Student: The target is 4-hydroxybenzoyl-CoA thioesterase from Bacillales, perhaps one domain of it. Its sequence: MVVEYSFRVKWGNTDAAGIVFYPNFYKWMDEATHEYFTAIAFPSSTLFVEQQVGTPLLEANCQFKSPLFFEDQVTVRSVVVELHQKVFKISHTFLRNEKLIAEGFEIRAWTSFKEKPKAYPIPDQVREKMMPKETLNR
The binder is a nanobody, numbered sequentially along the chain. Its starting sequence: QVQLQESGGGLVQPGGSLRLSCAASGFTFSIVLMRWYRQAPGEEREFVAFISAGGSTTNYADSVKGRFTISRDNGKNTLYLQMNSLKPEDTAVYFCVALDPRYIESWGQGTQVTVSS

Folding the sequences together gives this model.
Amino acid sequence: MVVEYSFRVKWGNTDAAGIVFYPNFYKWMDEATHEYFTAIAFPSSTLFVEQQVGTPLLEANCQFKSPLFFEDQVTVRSVVVELHQKVFKISHTFLRNEKLIAEGFEIRAWTSFKEKPKAYPIPDQVREKMMPKETLNR
Amino acid sequence: QVQLQESGGGLVQPGGSLRLSCAASGFTFSIVLMRWYRQAPGEEREFVAFISAGGSTTNYADSVKGRFTISRDNGKNTLYLQMNSLKPEDTAVYFCVALDPRYIESWGQGTQVTVSS
Repeated sequence: MVVEYSFRVKWGNTDAAGIVFYPNFYKWMDEATHEYFTAIAFPSSTLFVEQQVGTPLLEANCQFKSPLFFEDQVTVRSVVVELHQKVFKISHTFLRNEKLIAEGFEIRAWTSFKEKPKAYPIPDQVREKMMPKETLNR
Repeated sequence: QVQLQESGGGLVQPGGSLRLSCAASGFTFSIVLMRWYRQAPGEEREFVAFISAGGSTTNYADSVKGRFTISRDNGKNTLYLQMNSLKPEDTAVYFCVALDPRYIESWGQGTQVTVSS
């Protein structure tokens, strides 16, 4: 499933030259991941409040192709691209007006916080939403 | 409007190589995430490989890592799958898939790969 997250670049996202500086892309990838979980019916807030589960970051990467400026309208497309027992990799693609701005990924663990943080197998119902088997039979 | 057409399949001996192509039209290929899938007789379709729109991120099924390489040429609107060290278990119909939420997911008709002595 591909999920879109759209936003407009704010003044505070830019440097003195009016260009977005790189940490904002990582903030936006994190936000896009939470939007992804909302879209697959497992909002991050519900996972944490009701199940004491989160998806802490193990690795993040971003390749920058073009600059962003104040008030640019941006869409991030997110999709899970690797799905292991306890760990998943989610791809993020930054677009402005049909132009590739940046692309990157996050690697995250399915983690219980009920006691000491500990990685657990991703539930089957979550796995099916990330990479559905029925989509493969079309 | 959206079209994906696979080609390059065929019969090959174990240990051989093939290069699959997927020609894309009817959309802005350079901003679309792409995958290869395969389906062996009597089995469900399985994921083979993924490539990001700019090509910076690639991922493979464990069964093909180190043997297959996904790539793309955004100037030619073409997706590729280089398959090396082919095994009989790689025998399947191979499909390319465009991942774009604005359009209904498009699958080609597939291209047959047969690995047999």
How does this starting design sit on the target?

Tutor: Mostly on strands, with the three binding loops sharing the work. Everything here, poses and outcomes alike, comes from a structure prediction model, and no experiment has checked it.

In the first loop, the binder's Ile31 packs against target Leu95, Glu98 and Lys99, while the Arg35 side chain hydrogen-bonds to the backbone of target Val80. In the second, Phe50 lies on target Val81, Asn59 bonds to target Glu82, and residues 52 to 56 gather around target Glu103: Ser52 and Ser56 through their side chains, and Ala53, Gly54, Gly55 and Ser56 through their backbones. In the third, Asp100 forms a salt bridge with target Arg77, and Pro101 packs nearby.

Student: Start with Gly54. Suppose asparagine in place of Gly54 were present. Would this binder become a poorer binder of the target?

Tutor: Yes, a much poorer one, by prediction, so the starting design remains the incumbent. Gly54 offers target Glu103 a backbone hydrogen bond and has no side chain. With asparagine there, the model can't place the residue with confidence. Probably the added bulk doesn't fit.

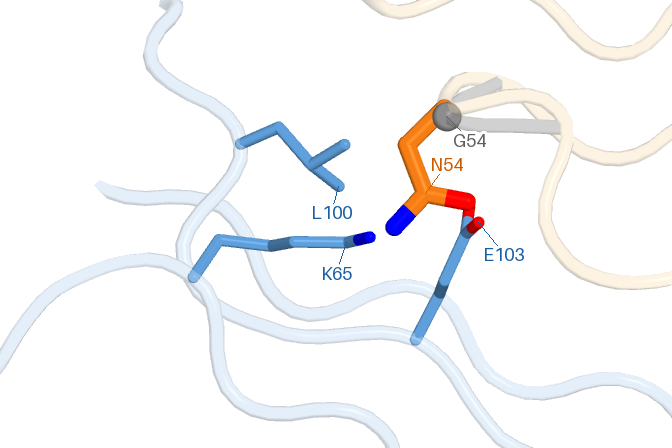
Asparagine in place of binder Gly54, laid onto the earlier design's pose, with the old residue gray, the new one orange and target Lys65, Leu100 and Glu103 blue. In every panel, a dashed line is a polar contact in that particular model; the description keeps to bonds found in a majority of the models.

Student: Next door, could asparagine in place of Ala53 cost the binder some of its grip on the target?

Tutor: Yes, the grip is predicted to loosen greatly, and the incumbent stays. Ala53 packs its small side chain on target Leu100, and its backbone bonds to target Glu103. The model finds no reliable position for asparagine. A larger, polar group is likely a poor match for greasy Leu100.

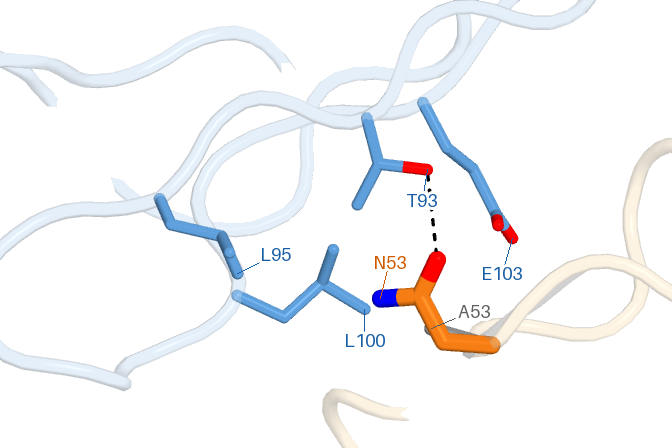
Asparagine in place of binder Ala53, with target Thr93, Leu95, Leu100 and Glu103.

Student: Now the start of the second loop. Explain how tyrosine in place of Phe50 changes binding to the target.

Tutor: It boosts predicted binding, by a plain margin, and becomes the new incumbent. Phe50 packs only on target Val81. Tyr50 keeps that contact, and also packs on and hydrogen-bonds to target Glu82. The likely reason is that tyrosine keeps the aromatic ring and adds a hydroxyl, which suits a greasy residue beside an acidic one.

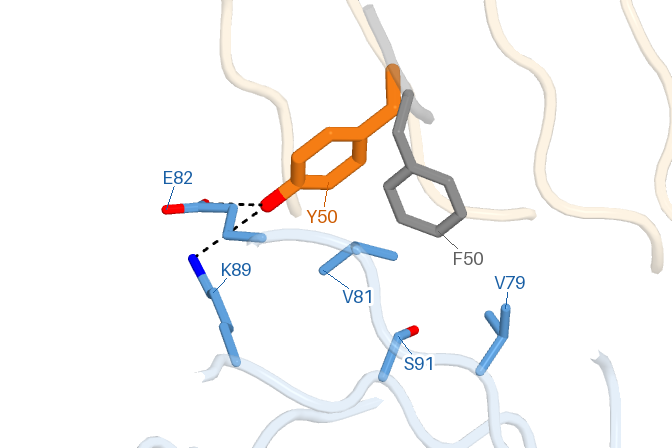
Tyrosine in place of binder Phe50, with target Val79, Val81, Glu82, Lys89 and Ser91.

Student: With Tyr50 in place, classify the effect of tyrosine in place of Ile31 on binding to the target as increased, decreased, or unchanged.

Tutor: Decreased, and heavily, in the prediction; the incumbent is kept. Ile31 nestles among target Leu95, Glu98, Lys99 and Leu100. Tyrosine gets no dependable placement there. It is bulkier than isoleucine, so crowding is a fair guess.

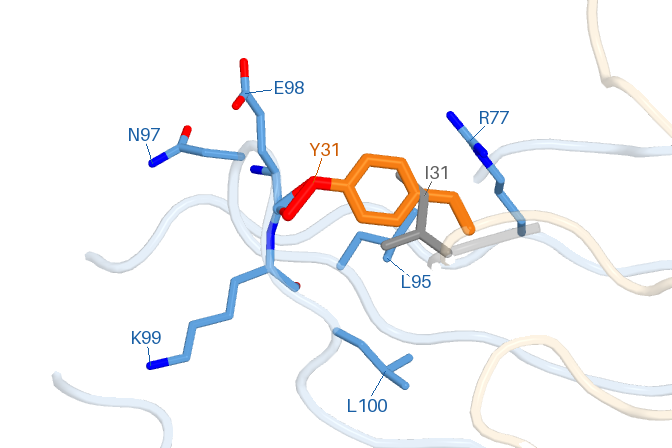
Tyrosine in place of binder Ile31, with target Arg77, Leu95, Asn97, Glu98, Lys99 and Leu100.

Student: The next step makes two replacements together. Will isoleucine in place of Leu33 and asparagine in place of Arg35 let the binder engage the target more strongly?

Tutor: No, far less strongly, the model predicts, so the incumbent holds. Leu33 packs on target Val81, but Ile33 only grazes the surface there. Arg35 hydrogen-bonds to the backbone of target Val80, and the shorter asparagine makes no steady contact, perhaps because it can't reach. Tyr50 also loses its bond to target Glu82. Nothing separates the two replacements, so neither can take the blame alone.

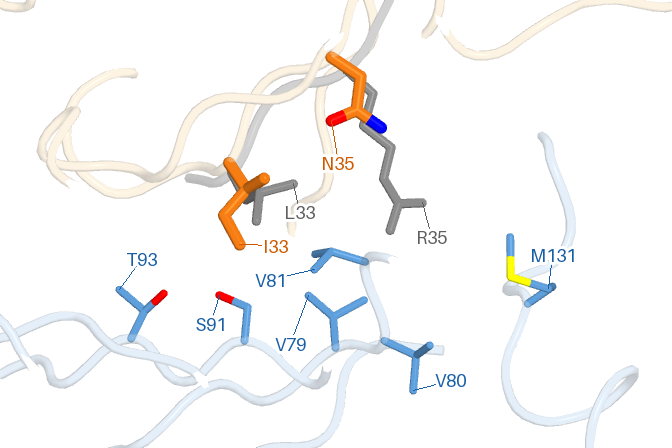
Isoleucine in place of binder Leu33 and asparagine in place of Arg35, with target Val79, Val80, Val81, Ser91, Thr93 and Met131.

Student: Another pair. Suppose threonine in place of Ile31 and phenylalanine in place of Tyr50 were present. Would this binder become a poorer binder of the target?

Tutor: Yes, a much poorer one in the model's estimate, and the incumbent stands. Thr31 still packs on target Leu95, Glu98 and Lys99 and even gains a hydrogen bond to Glu98, but it loses Leu100. Phe50 gives up the contacts with target Glu82. Phenylalanine at 50 is simply the starting residue, and the earlier gain from tyrosine was smaller than this drop. That hints that Thr31 hurts too, perhaps because it is smaller and less greasy.

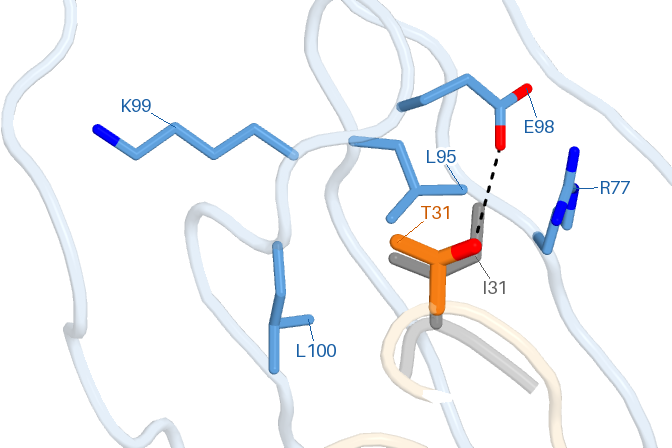
Threonine in place of binder Ile31, with target Arg77, Leu95, Glu98, Lys99 and Leu100.

Student: On to the third loop. Could glycine in place of Leu99 cost the binder some of its grip on the target?

Tutor: Yes, the predicted loss of grip is large, and the incumbent stays. Leu99 packs on target Val2 and Val79. Glycine has no side chain to do that, and the model is unsure where it goes. Lost packing is the likely cause.

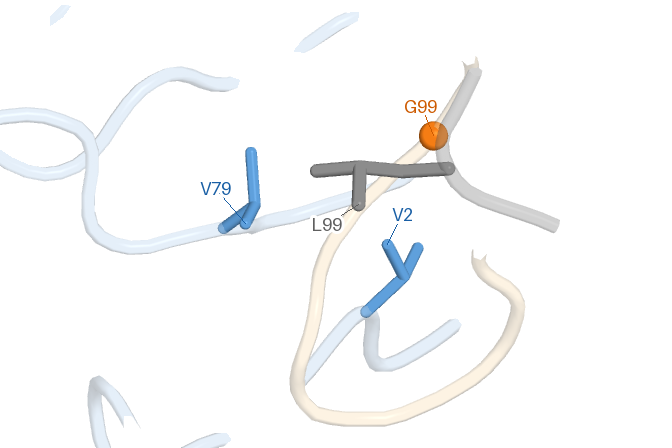
Glycine in place of binder Leu99, laid onto the earlier design's pose, with target Val2 and Val79.

Student: Explain how phenylalanine in place of Ser56 changes binding to the target.

Tutor: It leaves predicted binding about as it is, so the incumbent isn't displaced. Ser56 uses its side chain to hydrogen-bond to target Lys65 and Glu103. Phe56 loses those bonds, keeps the backbone bond to Glu103, and packs on target Asn61, Gln63 and Glu103. Wider packing may offset the lost polar contacts.

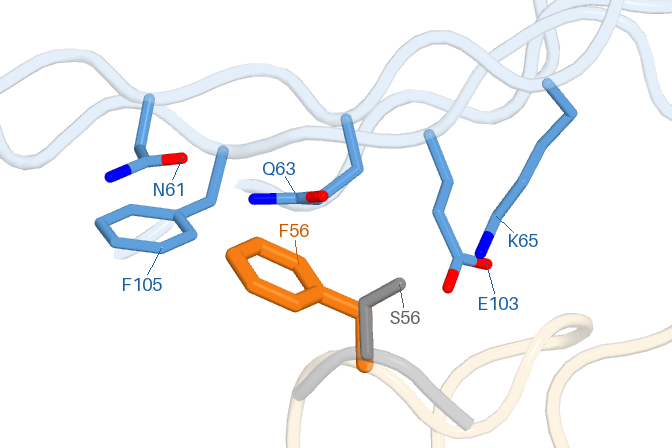
Phenylalanine in place of binder Ser56, with target Asn61, Gln63, Lys65, Glu103 and Phe105.

Student: Classify the effect of alanine in place of Gly54 together with phenylalanine in place of Gly55 as increased, decreased, or unchanged binding.

Tutor: Decreased, plainly, by prediction; the incumbent remains. Ala54 keeps the backbone bond to target Glu103 and packs on it. Phe55 loses its own backbone bond and hardly meets the target. A large greasy ring probably gains little beside a charged glutamate, though the pair was not tested separately.

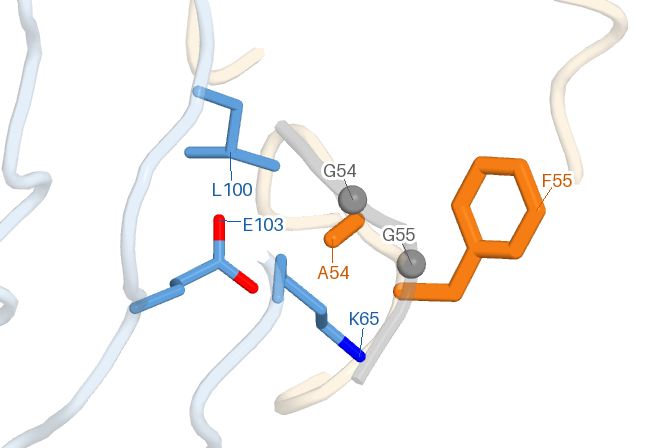
Alanine in place of binder Gly54 and phenylalanine in place of Gly55, with target Lys65, Leu100 and Glu103.

Student: Back to Ala53. Will phenylalanine there let the binder engage the target more strongly?

Tutor: No, much less strongly, according to the model, and the incumbent stays. Ala53's backbone bond to target Glu103 is no longer seen, and the ring has no trustworthy position. Asparagine failed here too, so size is the likely common problem.

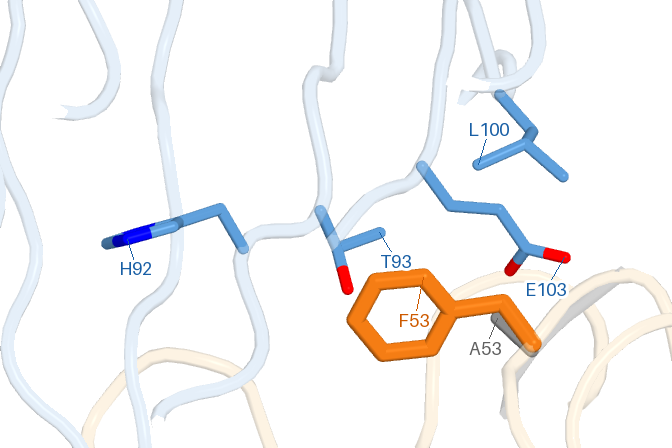
Phenylalanine in place of binder Ala53, laid onto the earlier design's pose, with target His92, Thr93, Leu100 and Glu103.

Student: Suppose arginine in place of Gly54 and isoleucine in place of Tyr103 were present. Would this binder become a poorer binder of the target?

Tutor: Yes, a far poorer one, the prediction says, and the incumbent is unchanged. Arginine's positive charge might seem apt near target Glu103, yet the model can't settle it, and Gly54's backbone bond disappears. Tyr103 packs on target Met1; Ile103 has no clear placement either. Bulk at 54 is a plausible culprit, but the share due to 103 is unknown.

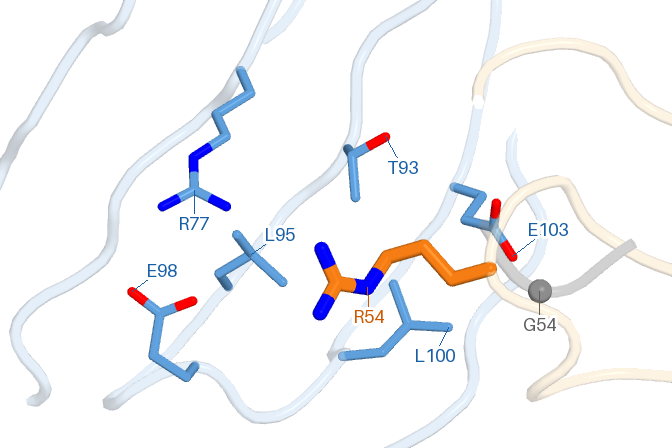
Arginine in place of binder Gly54, with target Arg77, Thr93, Leu95, Glu98, Leu100 and Glu103.

Student: Leu99 again. Could aspartate in its place cost the binder some of its grip on the target?

Tutor: No, the grip is predicted to tighten, by a plain margin, and this becomes the new incumbent. Asp99 still packs on target Val2 but gives up Val79. Fewer greasy contacts don't explain a gain, so the reason stays open.

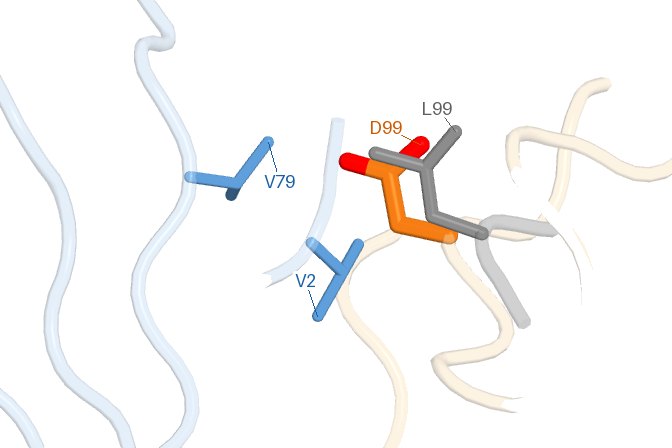
Aspartate in place of binder Leu99, with target Val2 and Val79.

Student: With Asp99 carried forward, explain how valine in place of Gly55 and asparagine in place of Glu105 change binding to the target.

Tutor: Together they boost predicted binding, plainly, and both join the incumbent. Val55 keeps the backbone bond to target Glu103. Asn105 keeps its packing on target Pro132 and its side-chain bond to the backbone of Lys133, so that job evidently needs no negative charge. Elsewhere, Ile31 loses target Leu100 and Ser56 loses Lys65. The contacts don't show where the gain comes from, or which replacement brings it.

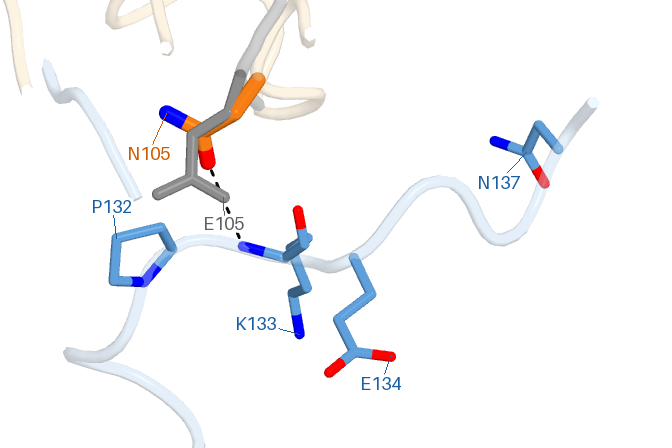
Asparagine in place of binder Glu105, with target Pro132, Lys133, Glu134 and Asn137.

Student: Classify the effect of valine in place of Tyr50 together with glycine in place of Ser56 as increased, decreased, or unchanged binding.

Tutor: Decreased, by a large predicted margin; the incumbent stays. Val50 still packs on target Val81 but loses Glu82, having neither ring nor hydroxyl. Gly56 keeps only its backbone bond to target Glu103. Phe56 also lacked the serine's side-chain bonds at little cost, so the loss at 50 may matter more, but the pair leaves that unproven.

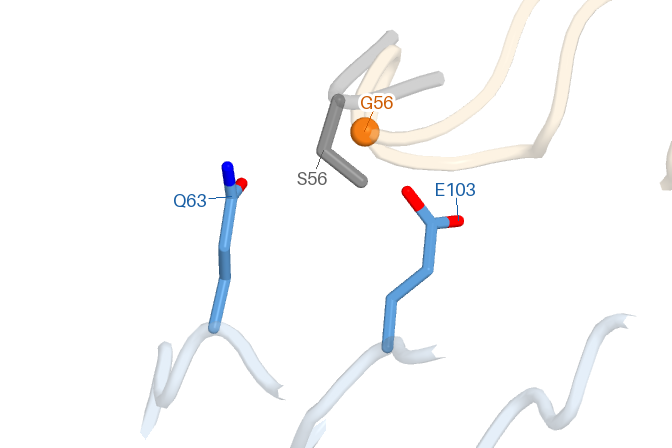
Glycine in place of binder Ser56, with target Gln63 and Glu103.

Student: Will leucine in place of Ser52 let the binder engage the target more strongly?

Tutor: No, far less strongly, by prediction, and the incumbent is kept. Ser52 hydrogen-bonds to target Glu103; Leu52 can only pack against it. A greasy side chain is likely a poor partner for a charged one.

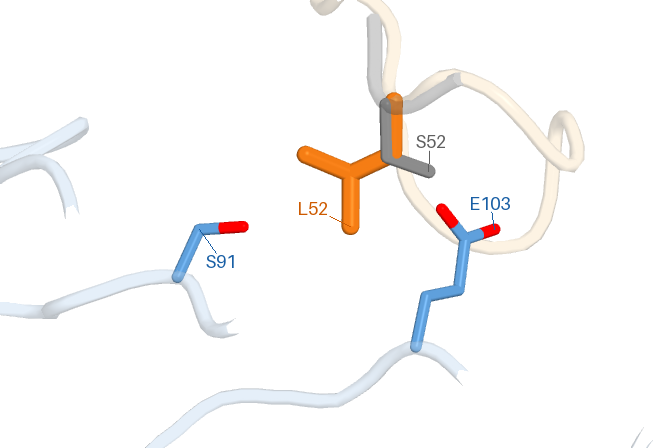
Leucine in place of binder Ser52, with target Ser91 and Glu103.

Student: So which design is best overall?

Tutor: The incumbent carrying Tyr50, Val55, Asp99 and Asn105, predicted to be far better than the starting design. Its sequence: QVQLQESGGGLVQPGGSLRLSCAASGFTFSIVLMRWYRQAPGEEREFVAYISAGVSTTNYADSVKGRFTISRDNGKNTLYLQMNSLKPEDTAVYFCVADDPRYINSWGQGTQVTVSS

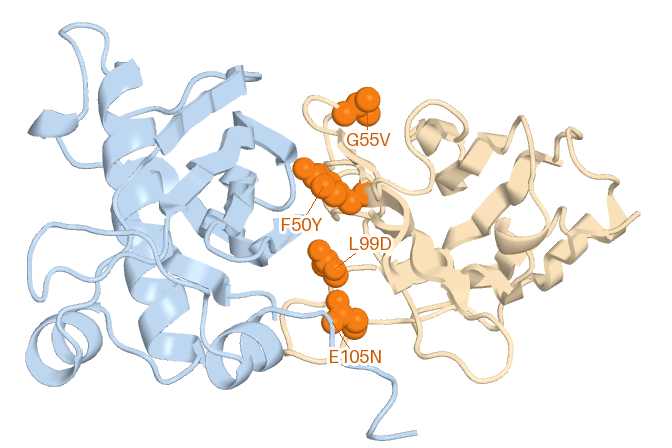
The whole final complex, with the target pale blue, the binder pale orange and the side chains that differ from the start shown as orange spheres.

Student: What, then, does this target want from a binder?

Tutor: Around target Glu103, the predictions favor a compact second loop: serine at 52 to hydrogen-bond, alanine at 53 and glycine at 54. Avoid large side chains at 53 and, more tentatively, at 54, where even arginine's opposite charge didn't help. Position 55 accepts valine, at least alongside Asn105, while phenylalanine did poorly in a pair. Position 56 takes serine or phenylalanine about equally.

For target Val81 and Glu82, they favor tyrosine at 50, an aromatic ring with a hydroxyl. By target Leu95 and Glu98, they favor isoleucine at 31: tyrosine fares badly, and threonine probably does. Leu33 and Arg35 are best kept, though they were only changed together.

In the third loop, position 99 favors aspartate over leucine, and glycine is worst, for reasons the contacts don't fully show. At 105, asparagine makes the same contacts as glutamate with target Pro132 and Lys133, and its own effect is unresolved. Tyr103, which packs on target Met1, is a sensible one to keep, but was never tested alone.